# Editing a minibinder against CheW

The target is the bacterial chemotaxis protein CheW.

Target sequence: MASSSRDREGKYLTFELDGEEYGLEILKVKEIIGIMNITSVPQTPDYVKGVINLRGKVIPVIDLRLKFAMEPLEYSDRTCIIIVDITGASGKKVMVGIVVDSVSEVLNIKGDEIEDTPNFGTRLSTEYIMGMAKVKGGVKILLDIDQVLNAEEFNILDKAA

Starting binder sequence: SSYMTYKEMKEYARKILRELERELREEGGNMSEEERETIEALAIITLFIILMLIQLIAEEKQQ

Nothing here rests on a binding measurement: every structure and every outcome is a computed prediction.

## Design 1: R14S

Under R14S, the binder's predicted affinity drops below that of the starting design, our first incumbent. Arg14, on the binder's first helix, forms salt bridges with CheW's Asp18 and Glu20 and a hydrogen bond to the Asp18 backbone. Serine is short and uncharged, so it probably cannot replace these links, and the variant has no reliably modelled binding position.

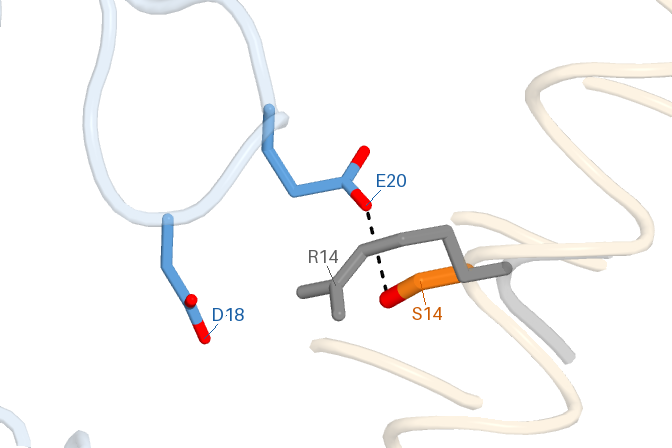
R14S beside CheW's Asp18 and Glu20, with the old side chain in gray, the new one in orange and target residues in blue. Dashes in these pictures mark polar contacts in a single prediction; a bond that most other predictions lack is treated as absent in the text.

## Design 2: K7Y

K7Y likely makes a far poorer binder than the incumbent. Lys7, early in the binder's first helix, pairs with the target's Glu71. Tyrosine removes the positive charge and adds a bulky ring. Either could be the problem, but the new complex is too uncertain to tell.

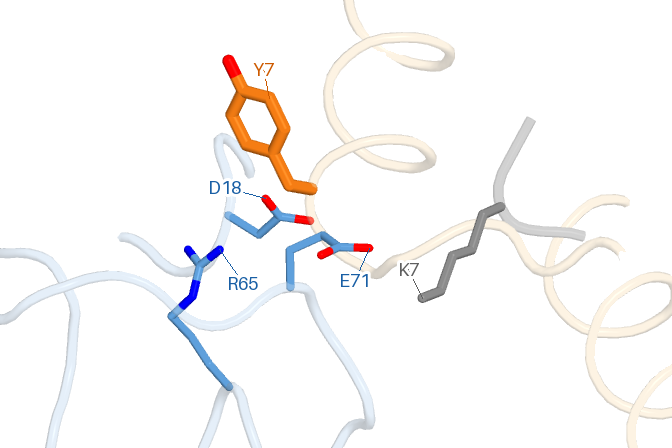
K7Y laid onto the earlier design's pose, with CheW's Asp18, Arg65 and Glu71.

## Design 3: I44V

The computed effect of I44V is unfavorable for binding. Ile44, on the binder's second helix, rests against CheW's Met132 and Val139. Valine keeps Val139 but touches Lys134 in place of Met132, and binder Leu47 also loses its contact with Met132. Removing just one carbon seems to leave this hydrophobic patch less well covered.

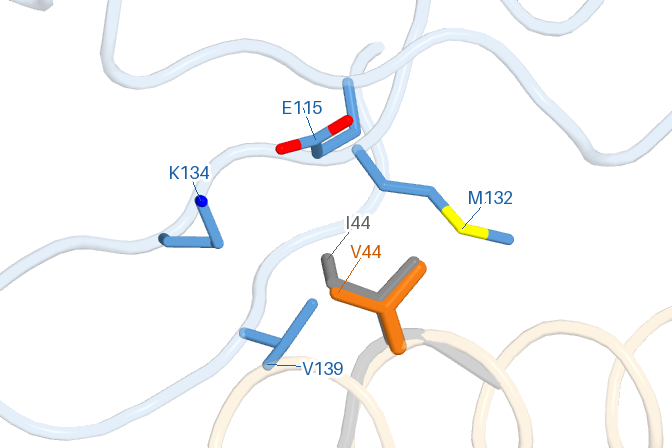
I44V with CheW's Glu115, Met132, Lys134 and Val139.

## Design 4: I44E

Variant I44E has far lower predicted affinity than the incumbent, and no dependable placement on CheW. Glutamate would bring a charge against the target's nonpolar Met132 and Val139. Stripping water from a charged group is costly, which may explain why it fares worse than valine.

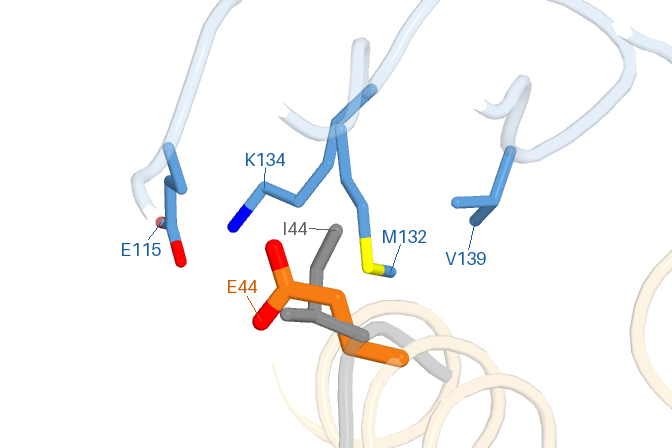
I44E with CheW's Glu115, Met132, Lys134 and Val139.

## Design 5: A43Y

Under A43Y, the modelled affinity falls sharply. Ala43, on the binder's second helix, reaches target Val139 with only a methyl group, suggesting that the two proteins lie close together here. A tyrosine ring may simply not fit, though there is no trustworthy structure to confirm a clash.

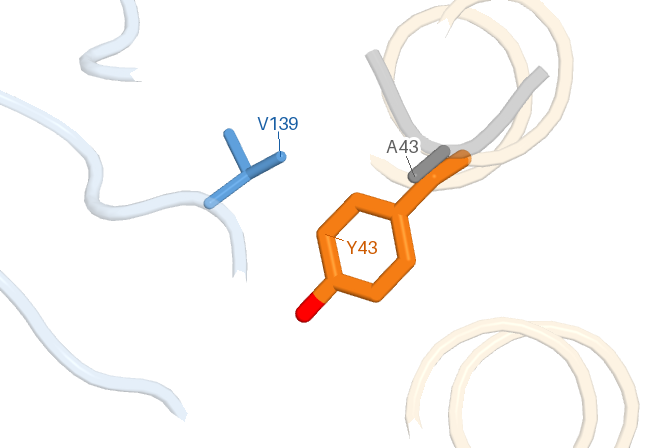
A43Y beside CheW's Val139.

## Design 6: R18M

R18M is expected to give a poorer binder than the incumbent. Arg18, on the binder's first helix, forms a salt bridge with target Glu20 and a hydrogen bond to the backbone of target Gly19. Methionine keeps much of the length but cannot reproduce either interaction. That is a plausible cause, although its own contacts remain unresolved.

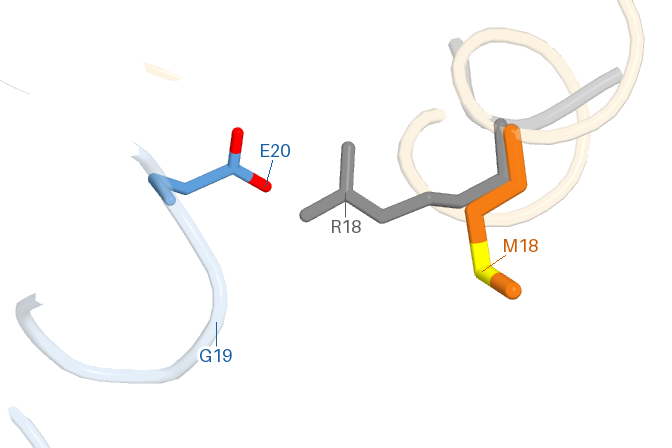
R18M beside CheW's Gly19 and Glu20.

## Design 7: L17V, L24V and A58G

Together, L17V, L24V and A58G are predicted to be strongly unfavorable for binding. Binder Leu17 and Leu24, both on the first helix, meet target Val139 and Gly137 respectively, while binder Ala58 only grazes target Ala69. The variant cannot be placed with confidence. Shorter side chains may lose reach, and both valine and glycine favor helices less than the residues they replace, but no single edit can be blamed.

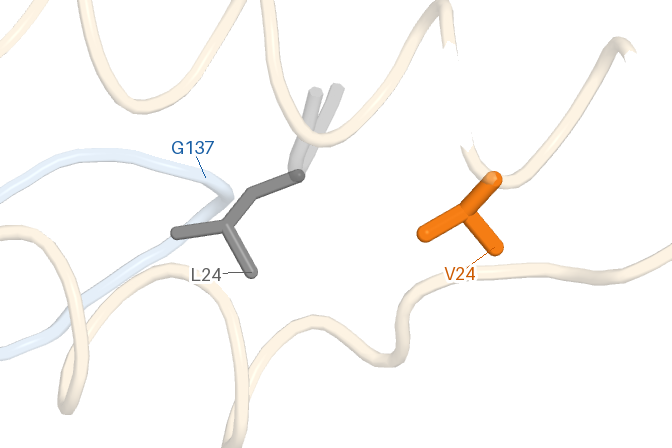
L24V laid onto the earlier design's pose, beside CheW's Gly137.

## Design 8: E21Y

Variant E21Y has a computed affinity similar to the incumbent's. Glu21, on the binder's first helix, lies against CheW's Gly138 and hydrogen-bonds to its Val139 backbone. Tyrosine keeps both interactions and adds packing against Val139. However, binder Ala43, Ile44 and Ile50 lose their respective contacts with target Val139, Met132 and Glu20. The gain and losses may cancel, and the edit is not kept.

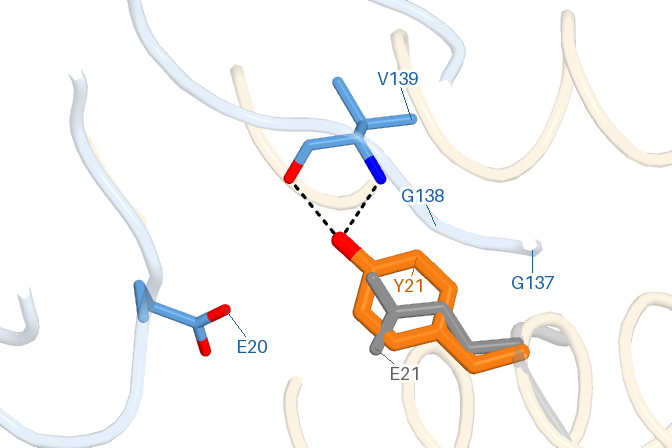
E21Y with CheW's Glu20, Gly137, Gly138 and Val139.

## Design 9: L24E, E40D and M52Q

Under L24E, E40D and M52Q, predicted affinity drops steeply, and no convincing complex emerges. Binder Leu24 and Met52 offer nonpolar contact to target Gly137 and Leu124 respectively, and both become polar. Binder Glu40 forms a salt bridge with target Lys134, which the shorter aspartate might struggle to reach. Any of the three could contribute.

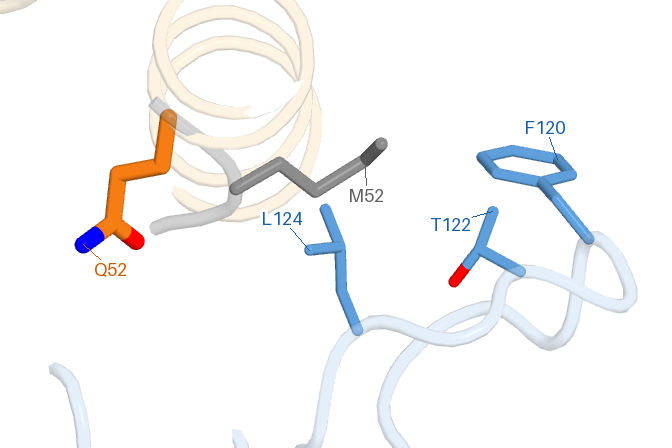
M52Q laid onto the earlier design's pose, with CheW's Phe120, Thr122 and Leu124.

## Design 10: L24F

L24F likely yields a much poorer binder than the incumbent. Binder Leu24 sits against Gly137 in a CheW loop, so it is effectively packing against backbone. Phenylalanine is also hydrophobic, which points to size or shape as the difficulty, though the variant's binding geometry is uncertain.

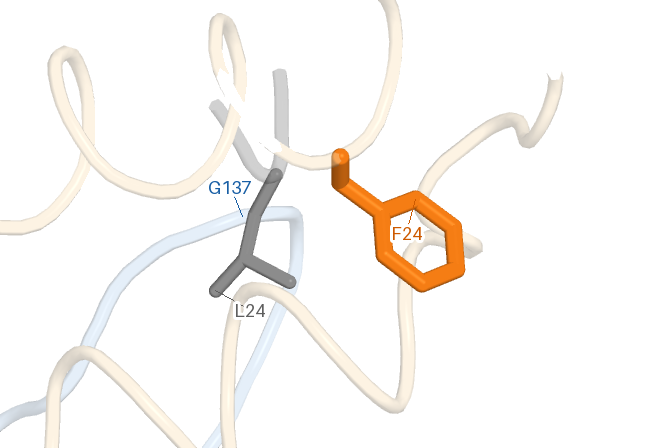
L24F laid onto the earlier design's pose, beside CheW's Gly137.

## Design 11: A43F

The predicted effect of A43F is strongly unfavorable for binding. As with tyrosine, replacing the methyl group that meets target Val139 leaves no reliable complex. Phenylalanine lacks tyrosine's hydroxyl, so their shared bulk is the likelier cause.

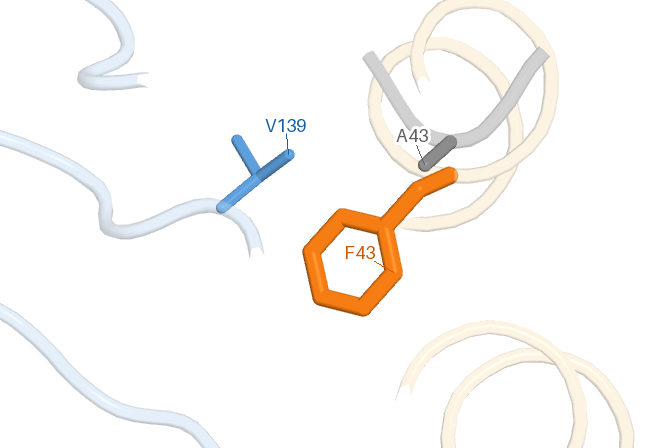
A43F beside CheW's Val139.

## Design 12: L51F

Variant L51F has higher predicted affinity than the incumbent, still the starting design, and replaces it. Leu51, on the binder's second helix, contacts only target Ile141. Phenylalanine also reaches CheW's Tyr22, Tyr128 and Ile129, apparently filling an aromatic, hydrophobic hollow. Nearby, binder Met52 gains contact with target Phe120, and binder Gln55 moves its hydrogen bond from the backbone of target Ser125 to that of Phe68.

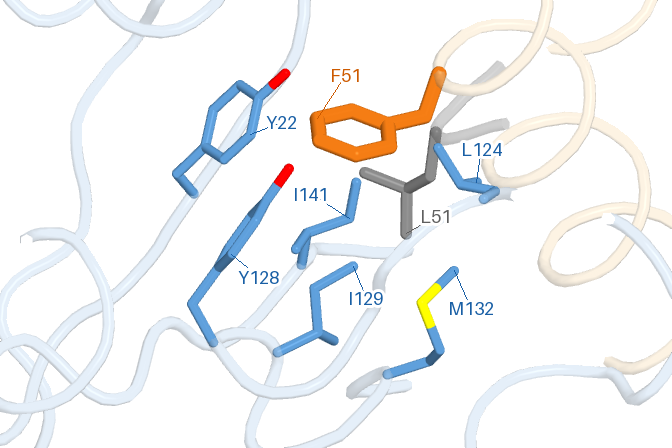
L51F among CheW's Tyr22, Leu124, Tyr128, Ile129, Met132 and Ile141.

## Design 13: I45N, F48Y and F51L

Under I45N, F48Y and F51L, computed affinity falls far below the new incumbent's. Binder Ile45 brushes target Phe120, while binder Phe48 lies against CheW's Thr117, Pro118, Phe120, Thr126 and Met132. Both positions become more polar, and F51L undoes the previous gain. That reversal is a natural suspect, but with combined edits and no credible placement, their shares cannot be separated.

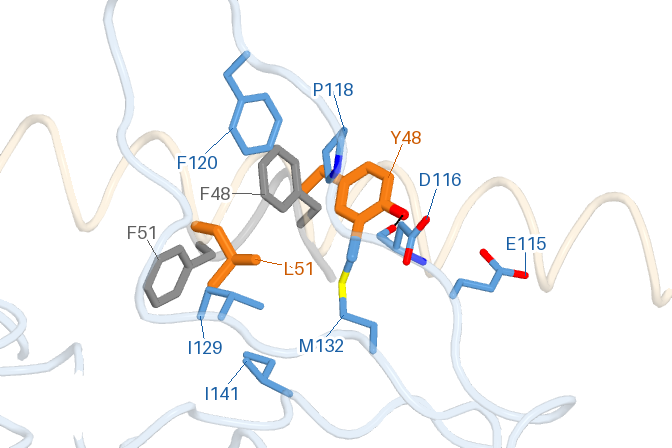
F48Y and F51L with CheW residues including Pro118, Phe120, Ile129, Met132 and Ile141.

## Design 14: I49L

I49L is predicted to make a better binder than the incumbent, and is carried forward with L51F. Ile49, on the binder's second helix, only skims target Phe120, and leucine makes no lasting target contact, so its own contacts do not explain the gain. Binder Ile45 now settles against Phe120, suggesting an indirect effect, perhaps helped by leucine's greater preference for helices.

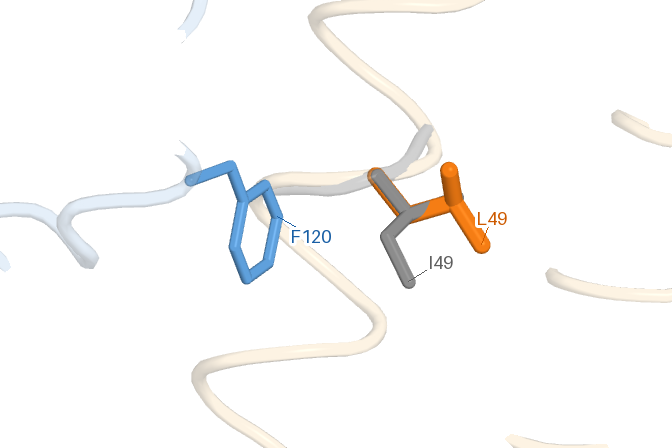
I49L beside CheW's Phe120.

## Design 15: I54N

The modelled effect of I54N is favorable for binding, so it joins the incumbent. At this second-helix position, isoleucine and asparagine both touch CheW's Met70. Elsewhere, binder Met52 loses contact with target Thr122, binder Gln55 its hydrogen bond to target Phe68, and binder Glu59 its salt bridge with target Arg123. These changes do not account for the improvement.

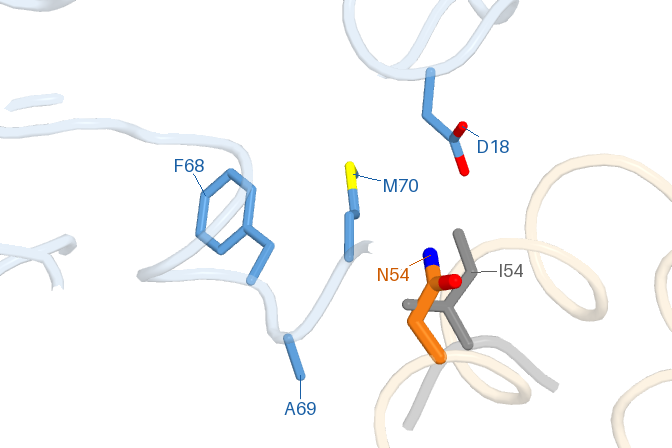
I54N with CheW's Asp18, Phe68, Ala69 and Met70.

## Design 16: F51L

Variant F51L has far lower predicted affinity than the incumbent. Binder Phe51 now contacts CheW's Tyr22, Phe68, Tyr128, Ile129 and Ile141, and leucine retains only Ile141. Other contacts shift, with binder Phe48 trading target Thr117 for Leu124, but evidently do not compensate. Because this reversal is made alone, it is good evidence that the ring matters, and Phe51 stays.

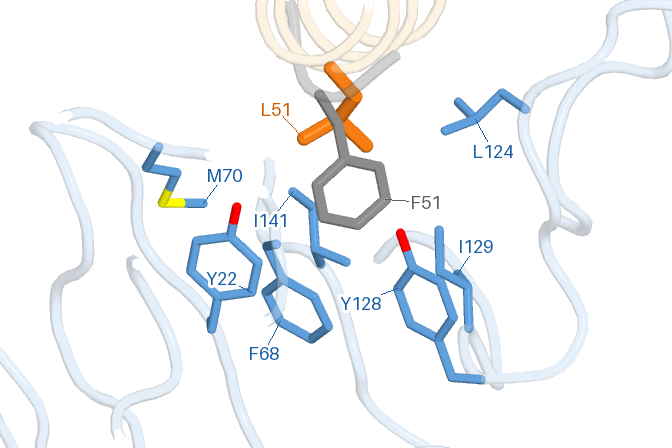
F51L among CheW residues including Tyr22, Phe68, Tyr128, Ile129 and Ile141.

## Design 17: R14K, E40Y and F48Y

Under R14K, E40Y and F48Y, predicted affinity rises, and all three are kept. Binder Lys14 preserves the salt bridge and backbone hydrogen bond with target Asp18 but gives up the bridge to Glu20. Binder Tyr40 loses glutamate's salt bridge to target Lys134, yet still lies against it, reaches Val139 and hydrogen-bonds to the Val135 backbone. Binder Glu37 now pairs with Lys134, though it also approaches the like-charged target Glu115, and binder Ile44 gains contact with Lys134.

Binder Tyr48 keeps phenylalanine's packing and adds a hydrogen bond to target Thr126. No edit can be credited alone, but F48Y also appears in design 13, a reminder that a poor combination does not rule out each of its members.

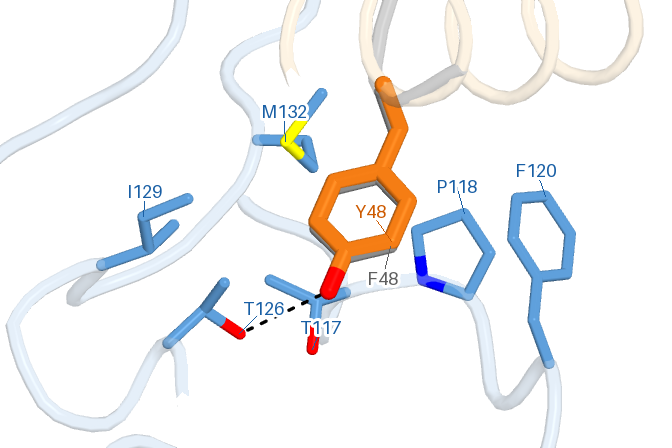
F48Y among CheW's Thr117, Pro118, Phe120, Thr126, Ile129 and Met132.

## The resulting binder

Design 17 is the best overall and is predicted to bind far better than the start. It carries R14K, E40Y, F48Y, I49L, L51F and I54N.

Final binder sequence: SSYMTYKEMKEYAKKILRELERELREEGGNMSEEERETIYALAIITLYLIFMLNQLIAEEKQQ

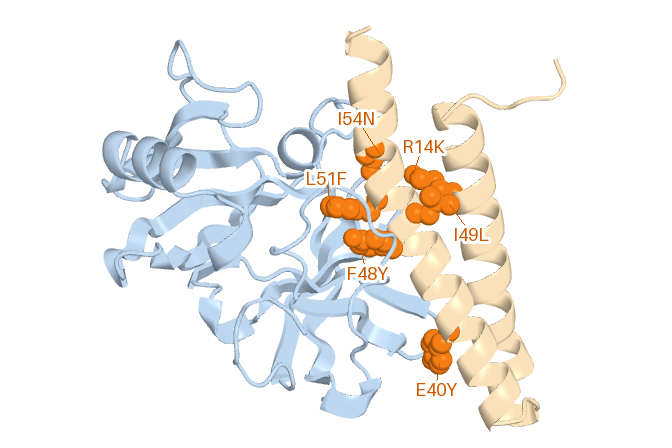
The whole final complex, with CheW pale blue, the binder pale orange and side chains that differ from the start as orange spheres.

## What CheW wants from a binder

The predictions favor a hydrophobic face on the binder's second helix, with each side chain sized to its site. The clearest preference is phenylalanine at 51, reaching CheW's Tyr22, Phe68, Tyr128, Ile129 and Ile141. An aromatic ring at 48 covers the target's Pro118 and Phe120, while binder Ile44 and Leu47 cover its Met132 and Val139. Leucine at 49 and asparagine at 54 are also favored, for less clear reasons, and tyrosine at 40 is supported only in combination.

On the first helix, the predictions favor positive side chains at 14 and 18, facing CheW's Asp18 and Glu20, with binder Lys10 adding another salt bridge. Position 21 accepts glutamate or tyrosine, both of which hydrogen-bond to the target's Val139 backbone.

The predictions argue against aromatic rings at binder positions 7, 24 and 43, a smaller or negatively charged side chain at 44, removal of the positive charge at 14 or 18, and a return to leucine at 51.